Biochemist: The target is a bacterial DUF1893 domain-containing protein, and the binder is a nanobody.

Target sequence: MEATFEVYLNDRLIFYSNGKWLHPLFDFEEFLLKENLDPATLFVKDKIVGKAAALLLVKFDIRHVHAGVLSEPGKRVMEDYNVSFSFDRLVKRISCKTEELLVLIDDLDEAYLMLKERAHR

Starting nanobody: QVQLVESGGSLVQPGGSLRLSCAASGRTSSNLLMGWFRQAPGKEREFVAAIVVELGLTNYADSAKGRFTLSRDNTKNTVYLQMNSLKPDDTAVYYCAARQGNSALLDEDTADYWGQGTQVTVSS

Structure prediction before any mutation:
């Protein structure tokens, strides 16, 4: 991976970001709104995927993900929504406040709104 | 605003080589995706190659792959298209184009900026 967050269509890079935290995911949402692409055909590579990133990717209808580091809560989201995924390393949790705040939040729309508000997006 | 200035277009013989350059100037709040399109007489403008300037990652049209190399200046915002093994079918006006932001997808409809074009003629 050349960037921390990358999106491919048929092995061609179409979107990238080196932004921090969840900002790449919201920038990616804006990209999707401007492009006439089917998210289910896209392949996302993200260096770190926790529960927040996983829920957002599912909310955006992404069906194919590779994570450099995947958390157990993020993995459960991927499994629950039947996302095709792989990872280089699995960890119990991502050491960040967002992972803690989402312990009891599983609803996609609730998580999306909370995360968007926290990102000021 | 970003301004794009192409240079390097010329008349060359078949099998020859030519290097085009595109310098981007002005302010941008984000990285540029820069690349080249070309338009032969009576044809629609077509994609040739693009480079994500921050990453150095390139995409090529099938007609360019193996013969053309797109590269960037280490000082940023200038890109070069090295064209080798030129054929009469490569005769066209070559346009530099750019898109701001995090996209790596350079389409005619999504390009934010265009240069004036530089003529490349491959003739025996």
């Amino acid at each position: 991976m050349e960037a921390t967050f990358e999106v491919y269509l048929n092995d061609r890079l179409i979107f990238y970001s080196n932004g921090k935290w969840l900002h790449p995911l919201f920038d990616f949402e804006e990209f999707l709104l401007k492009e006439n692409l089917d998210p289910a055909t896209l392949f996302v590579k993200d260096k770190i995927v926790g529960k927040a990133a996983a829920l957002l990717l599912v909310k955006f209808d992404i069906r194919h993900v590779h994570a450099g580091v995947l958390s157990e809560p993020g993995k459960r989201v991927m499994e629950d929504y039947n996302v095709s995924f792989s990872f280089d390393r699995l960890v119990k949790r991502i050491s960040c406040k967002t992972e803690e705040l989402l312990v009891l939040i599983d609803d996609l729309d609730e998580a999306y709104l909370m995360l968007k508000e926290r990102a000021h997006r | 605003q970003v301004q794009l200035v192409e240079s390097g277009g010329s008349l060359v013989q078949p099998g020859g080589s030519l290097r085009l350059s595109c310098a981007a100037s002005g302010r941008t709040s984000s990285n540029l995706l820069m690349g080249w399109f070309r338009q032969a007489p009576g044809k629609e403008r077509e994609f040739v190659a693009a480079i994500v300037v921050e990453l150095g990652l390139t995409n090529y049209a099938d007609s360019a792959k193996g013969r053309f190399t797109l590269s960037r200046d280490n000082t940023k915002n200038t890109v070069y298209l090295q064209m080798n093994s030129l054929k009469p079918d490569d005769t066209a006006v070559y346009y530099c184009a750019a898109r701001q932001g995090n996209s790596a997808l350079l389409d005619e409809d999504t390009a934010d900026y265009w240069g004036q074009g530089t003529q490349v003629t491959v003739s025996s």

Where do they meet?

Structural biologist: Mainly along a target strand that includes Leu13, Ile14, Phe15 and Tyr16, with Phe31 on a nearby helix and Glu35 in a loop. The nanobody's CDR3 forms backbone hydrogen bonds with that strand, while CDR2 rests against Tyr16. Numbering is sequential along each chain, with no antibody scheme. All structures and effects on binding here are computed predictions, not laboratory measurements.

Biochemist: Should I worry about what L105E does to binding?

Structural biologist: Yes, binding is predicted to worsen. Leu105 in CDR3 lies against target Ile14. Glutamate keeps that contact and adds a salt bridge to target Arg12, while binder Leu55 reaches target Met1. Those gains may not repay the cost of putting a charge beside a hydrophobic side chain. The starting design remains our baseline.

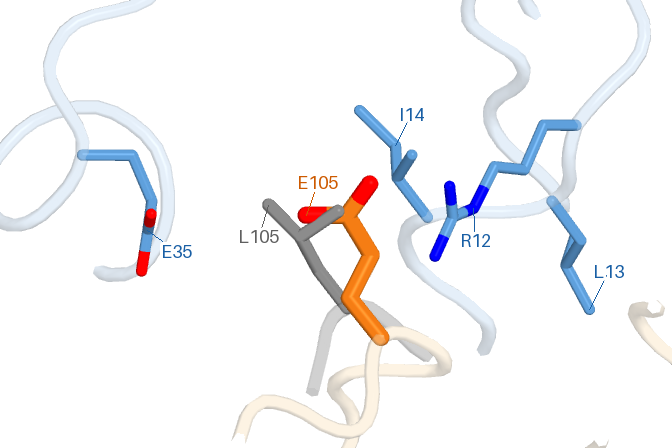
L105E beside target Arg12, Leu13, Ile14 and Glu35, with the old side chain gray, the new one orange and target residues blue. In every panel, a dashed line is a polar contact in that particular model; only those that persist from model to model count as bonds in the text.

Biochemist: Does binding rise after N31D, E54S and S103Y?

Structural biologist: No, it is predicted to fall sharply. In the baseline, CDR1's Asn31 grazes target Tyr16, CDR2's Glu54 hydrogen-bonds to target Asn18, and CDR3's Ser103 sits against target Phe31. The variant has no reliable placement, so its contacts are unknown and no single substitution can be blamed.

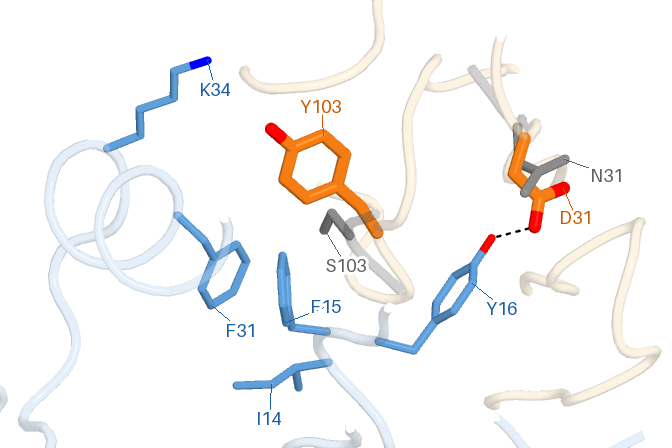
S103Y and N31D with target Ile14, Phe15, Tyr16 and Phe31.

Biochemist: Do L55P and S103D leave binding intact?

Structural biologist: No, they severely impair predicted binding, leaving no dependable complex. Leu55 in CDR2 normally leans on target Tyr16. Proline could distort that loop, or aspartate at 103 could be poorly suited to the target's Phe31 ring.

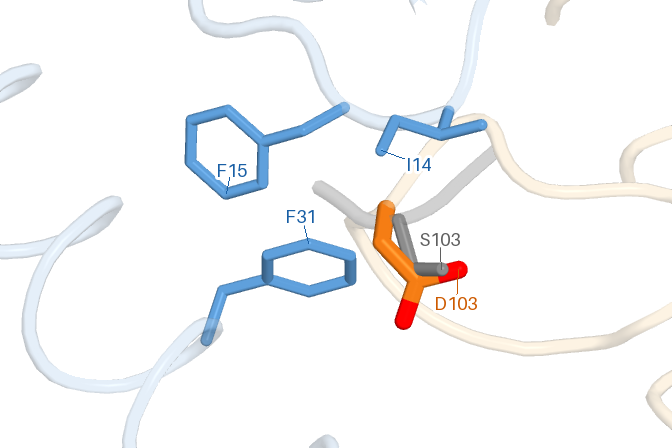
S103D with target Ile14, Phe15 and Phe31.

Biochemist: What happens to affinity with S103E alone?

Structural biologist: Predicted affinity falls steeply. This one substitution is enough to leave the nanobody without a convincing position. I infer that the space against target Phe31 suits a small, neutral serine much better than a long, charged side chain.

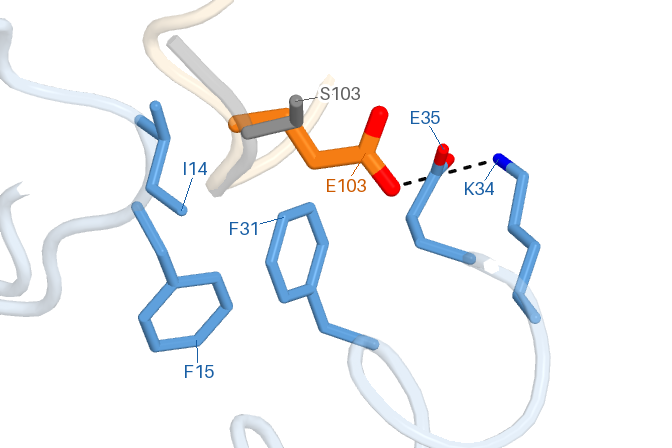
S103E with target Phe15, Phe31, Lys34 and Glu35.

Biochemist: Should I be concerned about R99S with S103N?

Structural biologist: Yes, binding is expected to be much worse, and no trustworthy arrangement emerges. Serine cannot keep the salt bridge between CDR3's Arg99 and target Glu35, while asparagine brings a larger polar group to target Phe31. Either could be responsible.

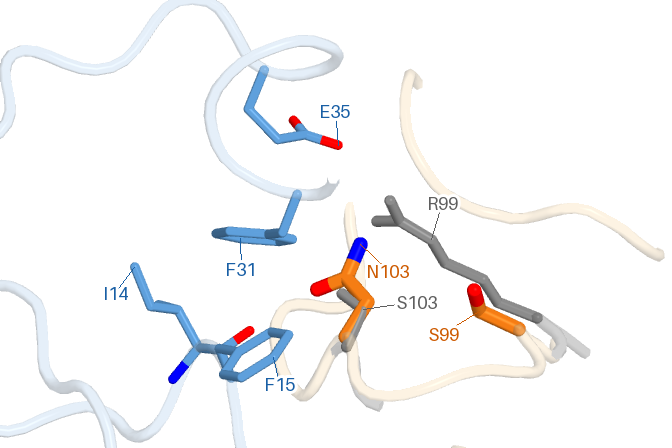
S103N and R99S with target Ile14, Phe15, Phe31 and Glu35.

Biochemist: Tell me whether binding rises after G101R and N102V.

Structural biologist: No, modelled binding drops heavily, with no clear docking. In the baseline's CDR3, Gly101 only brushes target Tyr16, but Asn102 lies against target Phe15 and hydrogen-bonds to the backbone of Tyr16. Valine's side chain cannot form hydrogen bonds, and arginine may crowd the place glycine occupies.

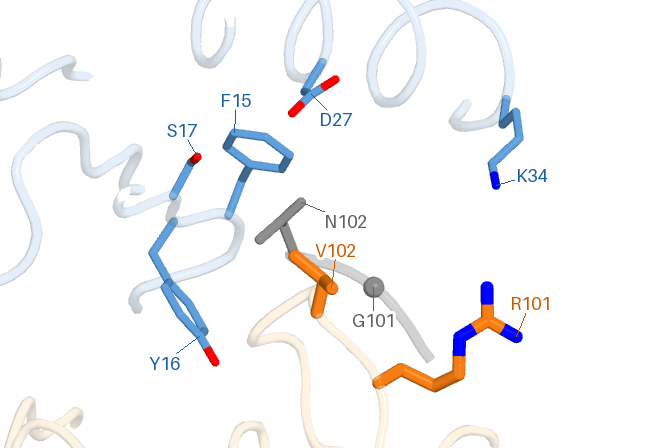
N102V and G101R with target Phe15, Tyr16, Ser17 and Asp27.

Biochemist: Does R99Y leave binding intact?

Structural biologist: No, it greatly impairs predicted binding, and the nanobody's position becomes uncertain. Tyrosine lacks the positive charge that pairs with target Glu35. This baseline may depend on that salt bridge, or the ring may simply fit badly.

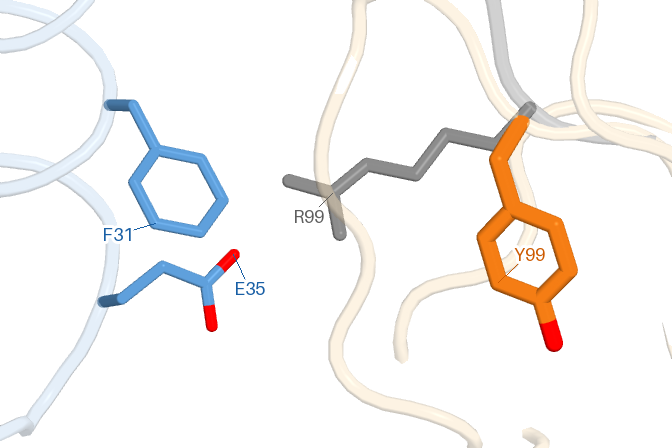
R99Y laid onto the earlier design's pose, with target Phe31 and Glu35.

Biochemist: How does affinity respond to L55K and A104F?

Structural biologist: Computed affinity plunges, and no credible complex remains. CDR3's Ala104 nestles against target Leu13 and Ile14, pairing backbone to backbone with Ile14. Phenylalanine might push those backbones apart, though lysine also puts a charge where binder Leu55 meets target Tyr16.

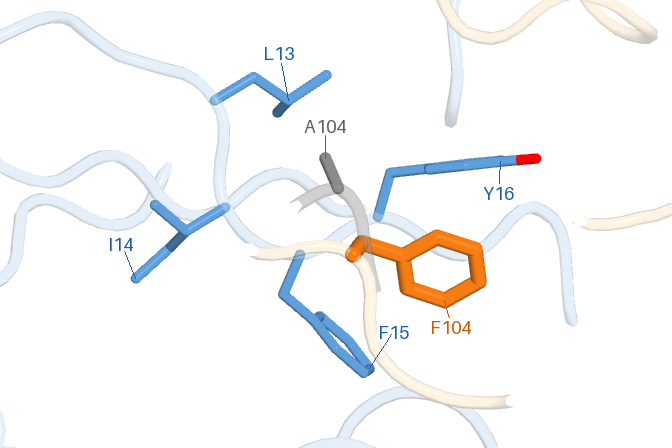
A104F with target Leu13, Ile14, Phe15 and Tyr16.

Biochemist: Should I worry about combining L32F, L55F and L105I?

Structural biologist: No, they are predicted to enhance binding greatly. In CDR1, Leu32 has no lasting target contact, whereas Phe32 makes a backbone hydrogen bond to target Tyr16. Phe55 keeps leucine's contact with Tyr16 and spreads across target Met1, Glu2, Ala3 and Asn18. Ile105 touches target Phe31 as well as Ile14.

Elsewhere, binder Leu57 picks up target Glu6 and Leu13, and binder Asn59 meets target Arg12. Target Glu35 loses its salt bridge with binder Arg99, but also its unfavorable closeness to binder Asp107. Broader packing plausibly explains the gain, although no substitution can take the credit alone. This variant becomes the baseline.

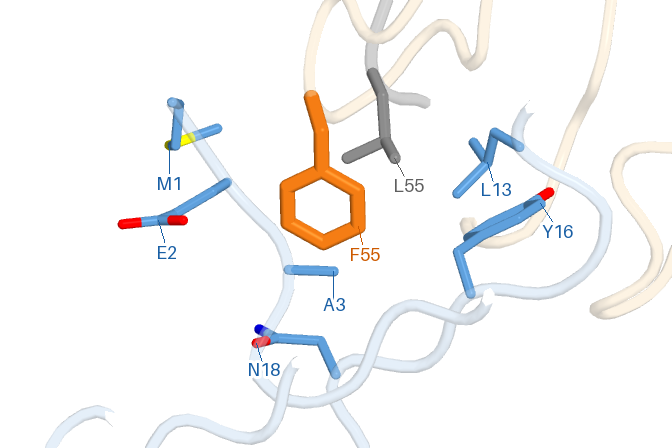
L55F with target Met1, Glu2, Ala3, Tyr16 and Asn18.

Biochemist: From there, does binding rise after N59Y, A104S and I105V?

Structural biologist: No, it falls a long way in the prediction, with no settled placement. CDR2's Asn59 touches target Arg12 and Leu13 and hydrogen-bonds to the latter's backbone, which tyrosine may not manage. Serine adds polarity where Ala104 meets target Leu13, Ile14 and Tyr16, and valine shortens the side chain spanning target Ile14 and Phe31. Any of these could contribute.

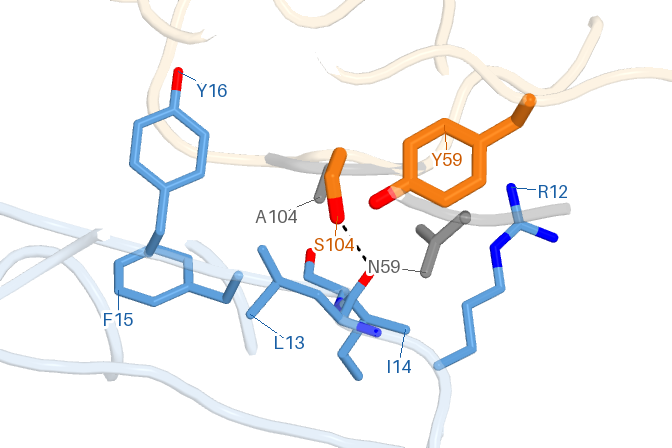
A104S and N59Y with the target strand from Arg12 to Tyr16.

Biochemist: Is binding preserved with N102I and I105W?

Structural biologist: No, predicted binding is badly impaired, and the new contacts cannot be read reliably. Isoleucine removes the amide of Asn102 beside the target's Tyr16 backbone, and tryptophan may be too bulky against target Ile14 and Phe31.

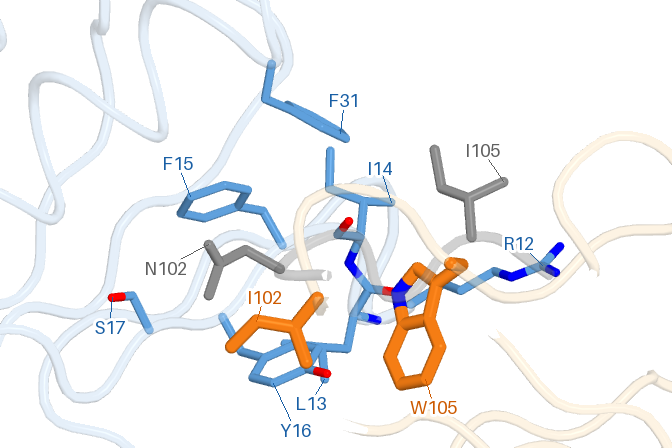
N102I and I105W laid onto the earlier design's pose, with target Ile14, Phe15, Tyr16 and Phe31.

Biochemist: What happens to affinity when N31F and I105F are introduced?

Structural biologist: Expected affinity falls sharply, without a well-defined complex. Binder Asn31 only skims target Tyr16, whereas Ile105 fits against target Ile14 and Phe31. A ring at 105 might overfill that spot, but the CDR1 substitution could matter too.

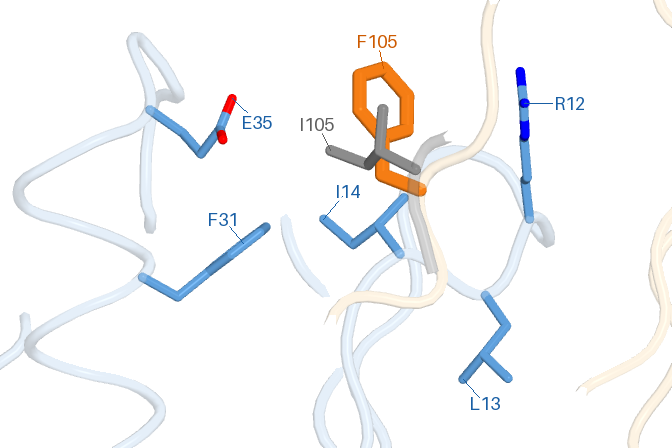
I105F with target Arg12, Ile14, Phe31 and Glu35.

Biochemist: Are N102I and S103W cause for concern?

Structural biologist: Yes, binding is predicted to be far worse, with no dependable orientation. Position 102 again loses its polar side chain beside target Phe15 and Tyr16, while a very large ring replaces serine against target Phe31. Both resemble earlier losses, but their effects cannot be separated here.

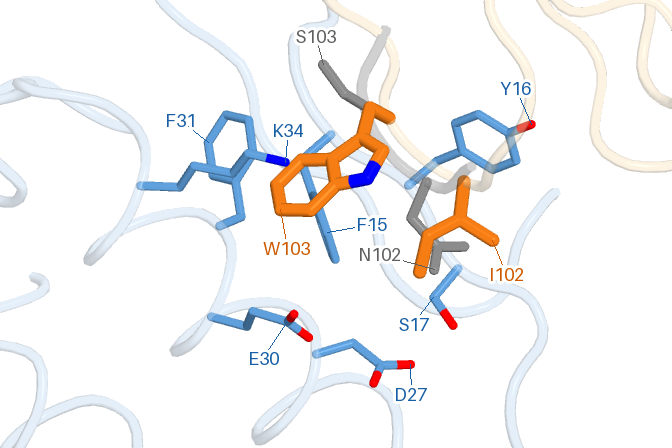
S103W and N102I with target Phe15, Tyr16, Asp27 and Phe31.

Biochemist: Does binding go up after G101T and L106H?

Structural biologist: No, computed binding drops steeply, and the docking is unresolved. In this baseline, Gly101 makes a backbone hydrogen bond to target Tyr16, while Leu106 has no persistent target contact. Glycine may permit a backbone shape that threonine disfavors, or histidine may disturb CDR3 indirectly.

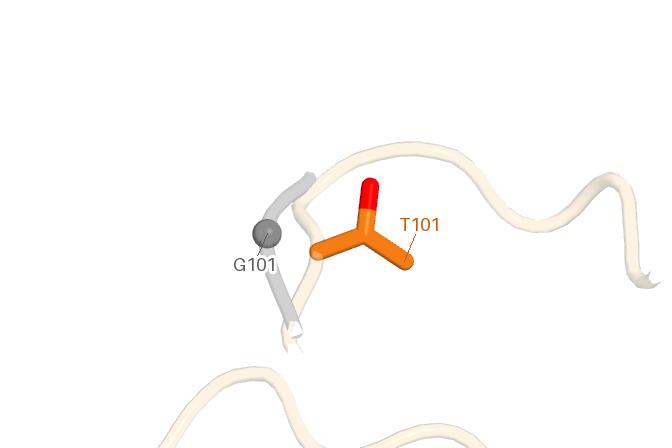
G101T, with no target residue near enough to be drawn.

Biochemist: Does L33M leave binding intact?

Structural biologist: Yes, and it is predicted to improve it. This CDR1 residue only grazes target Tyr16 as either leucine or methionine, so its own contacts don't explain the gain. Binder Ile105 now also reaches target Glu35, perhaps through a small loop adjustment. Met33 joins the baseline.

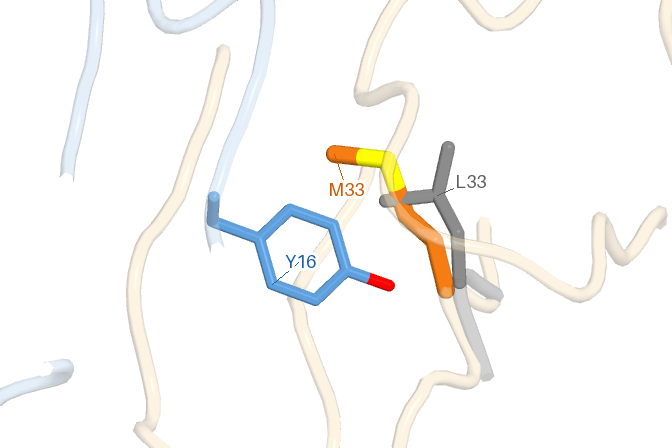
L33M with target Tyr16.

Biochemist: What do E54S and F55L do to affinity?

Structural biologist: Predicted affinity rises, and both are kept. Binder Glu54 by now only brushes target Asn18, and Ser54 touches target Met1 just as lightly. Leu55 retains phenylalanine's contacts with target Met1, Glu2, Ala3 and Asn18, but gives up Tyr16. These contacts offer no clear explanation, though removing a negative charge in the region of target Glu2 might help.

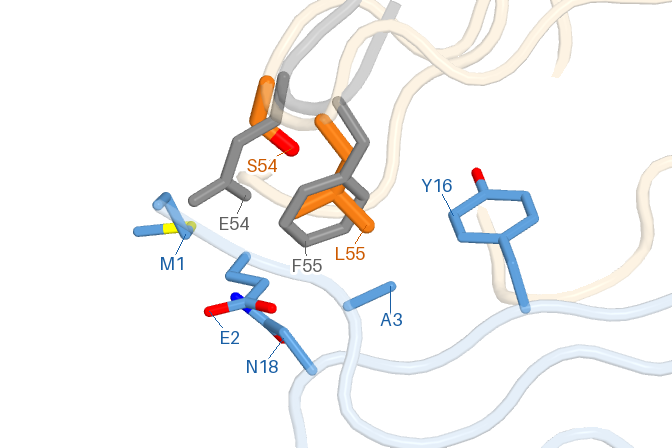
F55L and E54S with target Met1, Glu2, Ala3, Tyr16 and Asn18.

Biochemist: Which design comes out best overall?

Structural biologist: That last variant, which is predicted to bind far better than the start. It carries L32F, L33M, E54S and L105I, with position 55 back to leucine.

Its sequence is: QVQLVESGGSLVQPGGSLRLSCAASGRTSSNFMMGWFRQAPGKEREFVAAIVVSLGLTNYADSAKGRFTLSRDNTKNTVYLQMNSLKPDDTAVYYCAARQGNSAILDEDTADYWGQGTQVTVSS

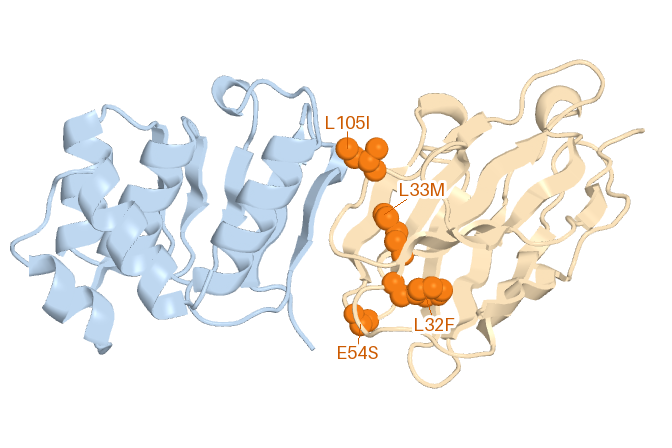
The whole final complex, with the target pale blue, the binder pale orange and side chains that differ from the start as orange spheres.

Biochemist: So what does this target want from a binder?

Structural biologist: The predictions favor a CDR3 that hydrogen-bonds along the target strand at Ile14 and Tyr16, using flexible Gly101, polar Asn102 and small Ala104. Beside them, they favor a compact, neutral Ser103 against target Phe31, and an aliphatic Ile105 spanning target Ile14, Phe31 and Glu35.

In CDR2, hydrophobic Val52 covers target Tyr16, leucine or phenylalanine at 55 covers the target's N-terminus, and Leu57 and Asn59 meet target Leu13. The favored design also has Ser54 and Met33 at the margins, and Phe32 making a backbone hydrogen bond to target Tyr16.

The predictions disfavor glutamate at 103 or 105, even when the latter gains a salt bridge, and tyrosine at 99, at least in the starting design. Replacing Gly101 or Asn102, or putting aromatic rings at 103 to 105, also looks unfavorable, though that evidence comes only from combined substitutions.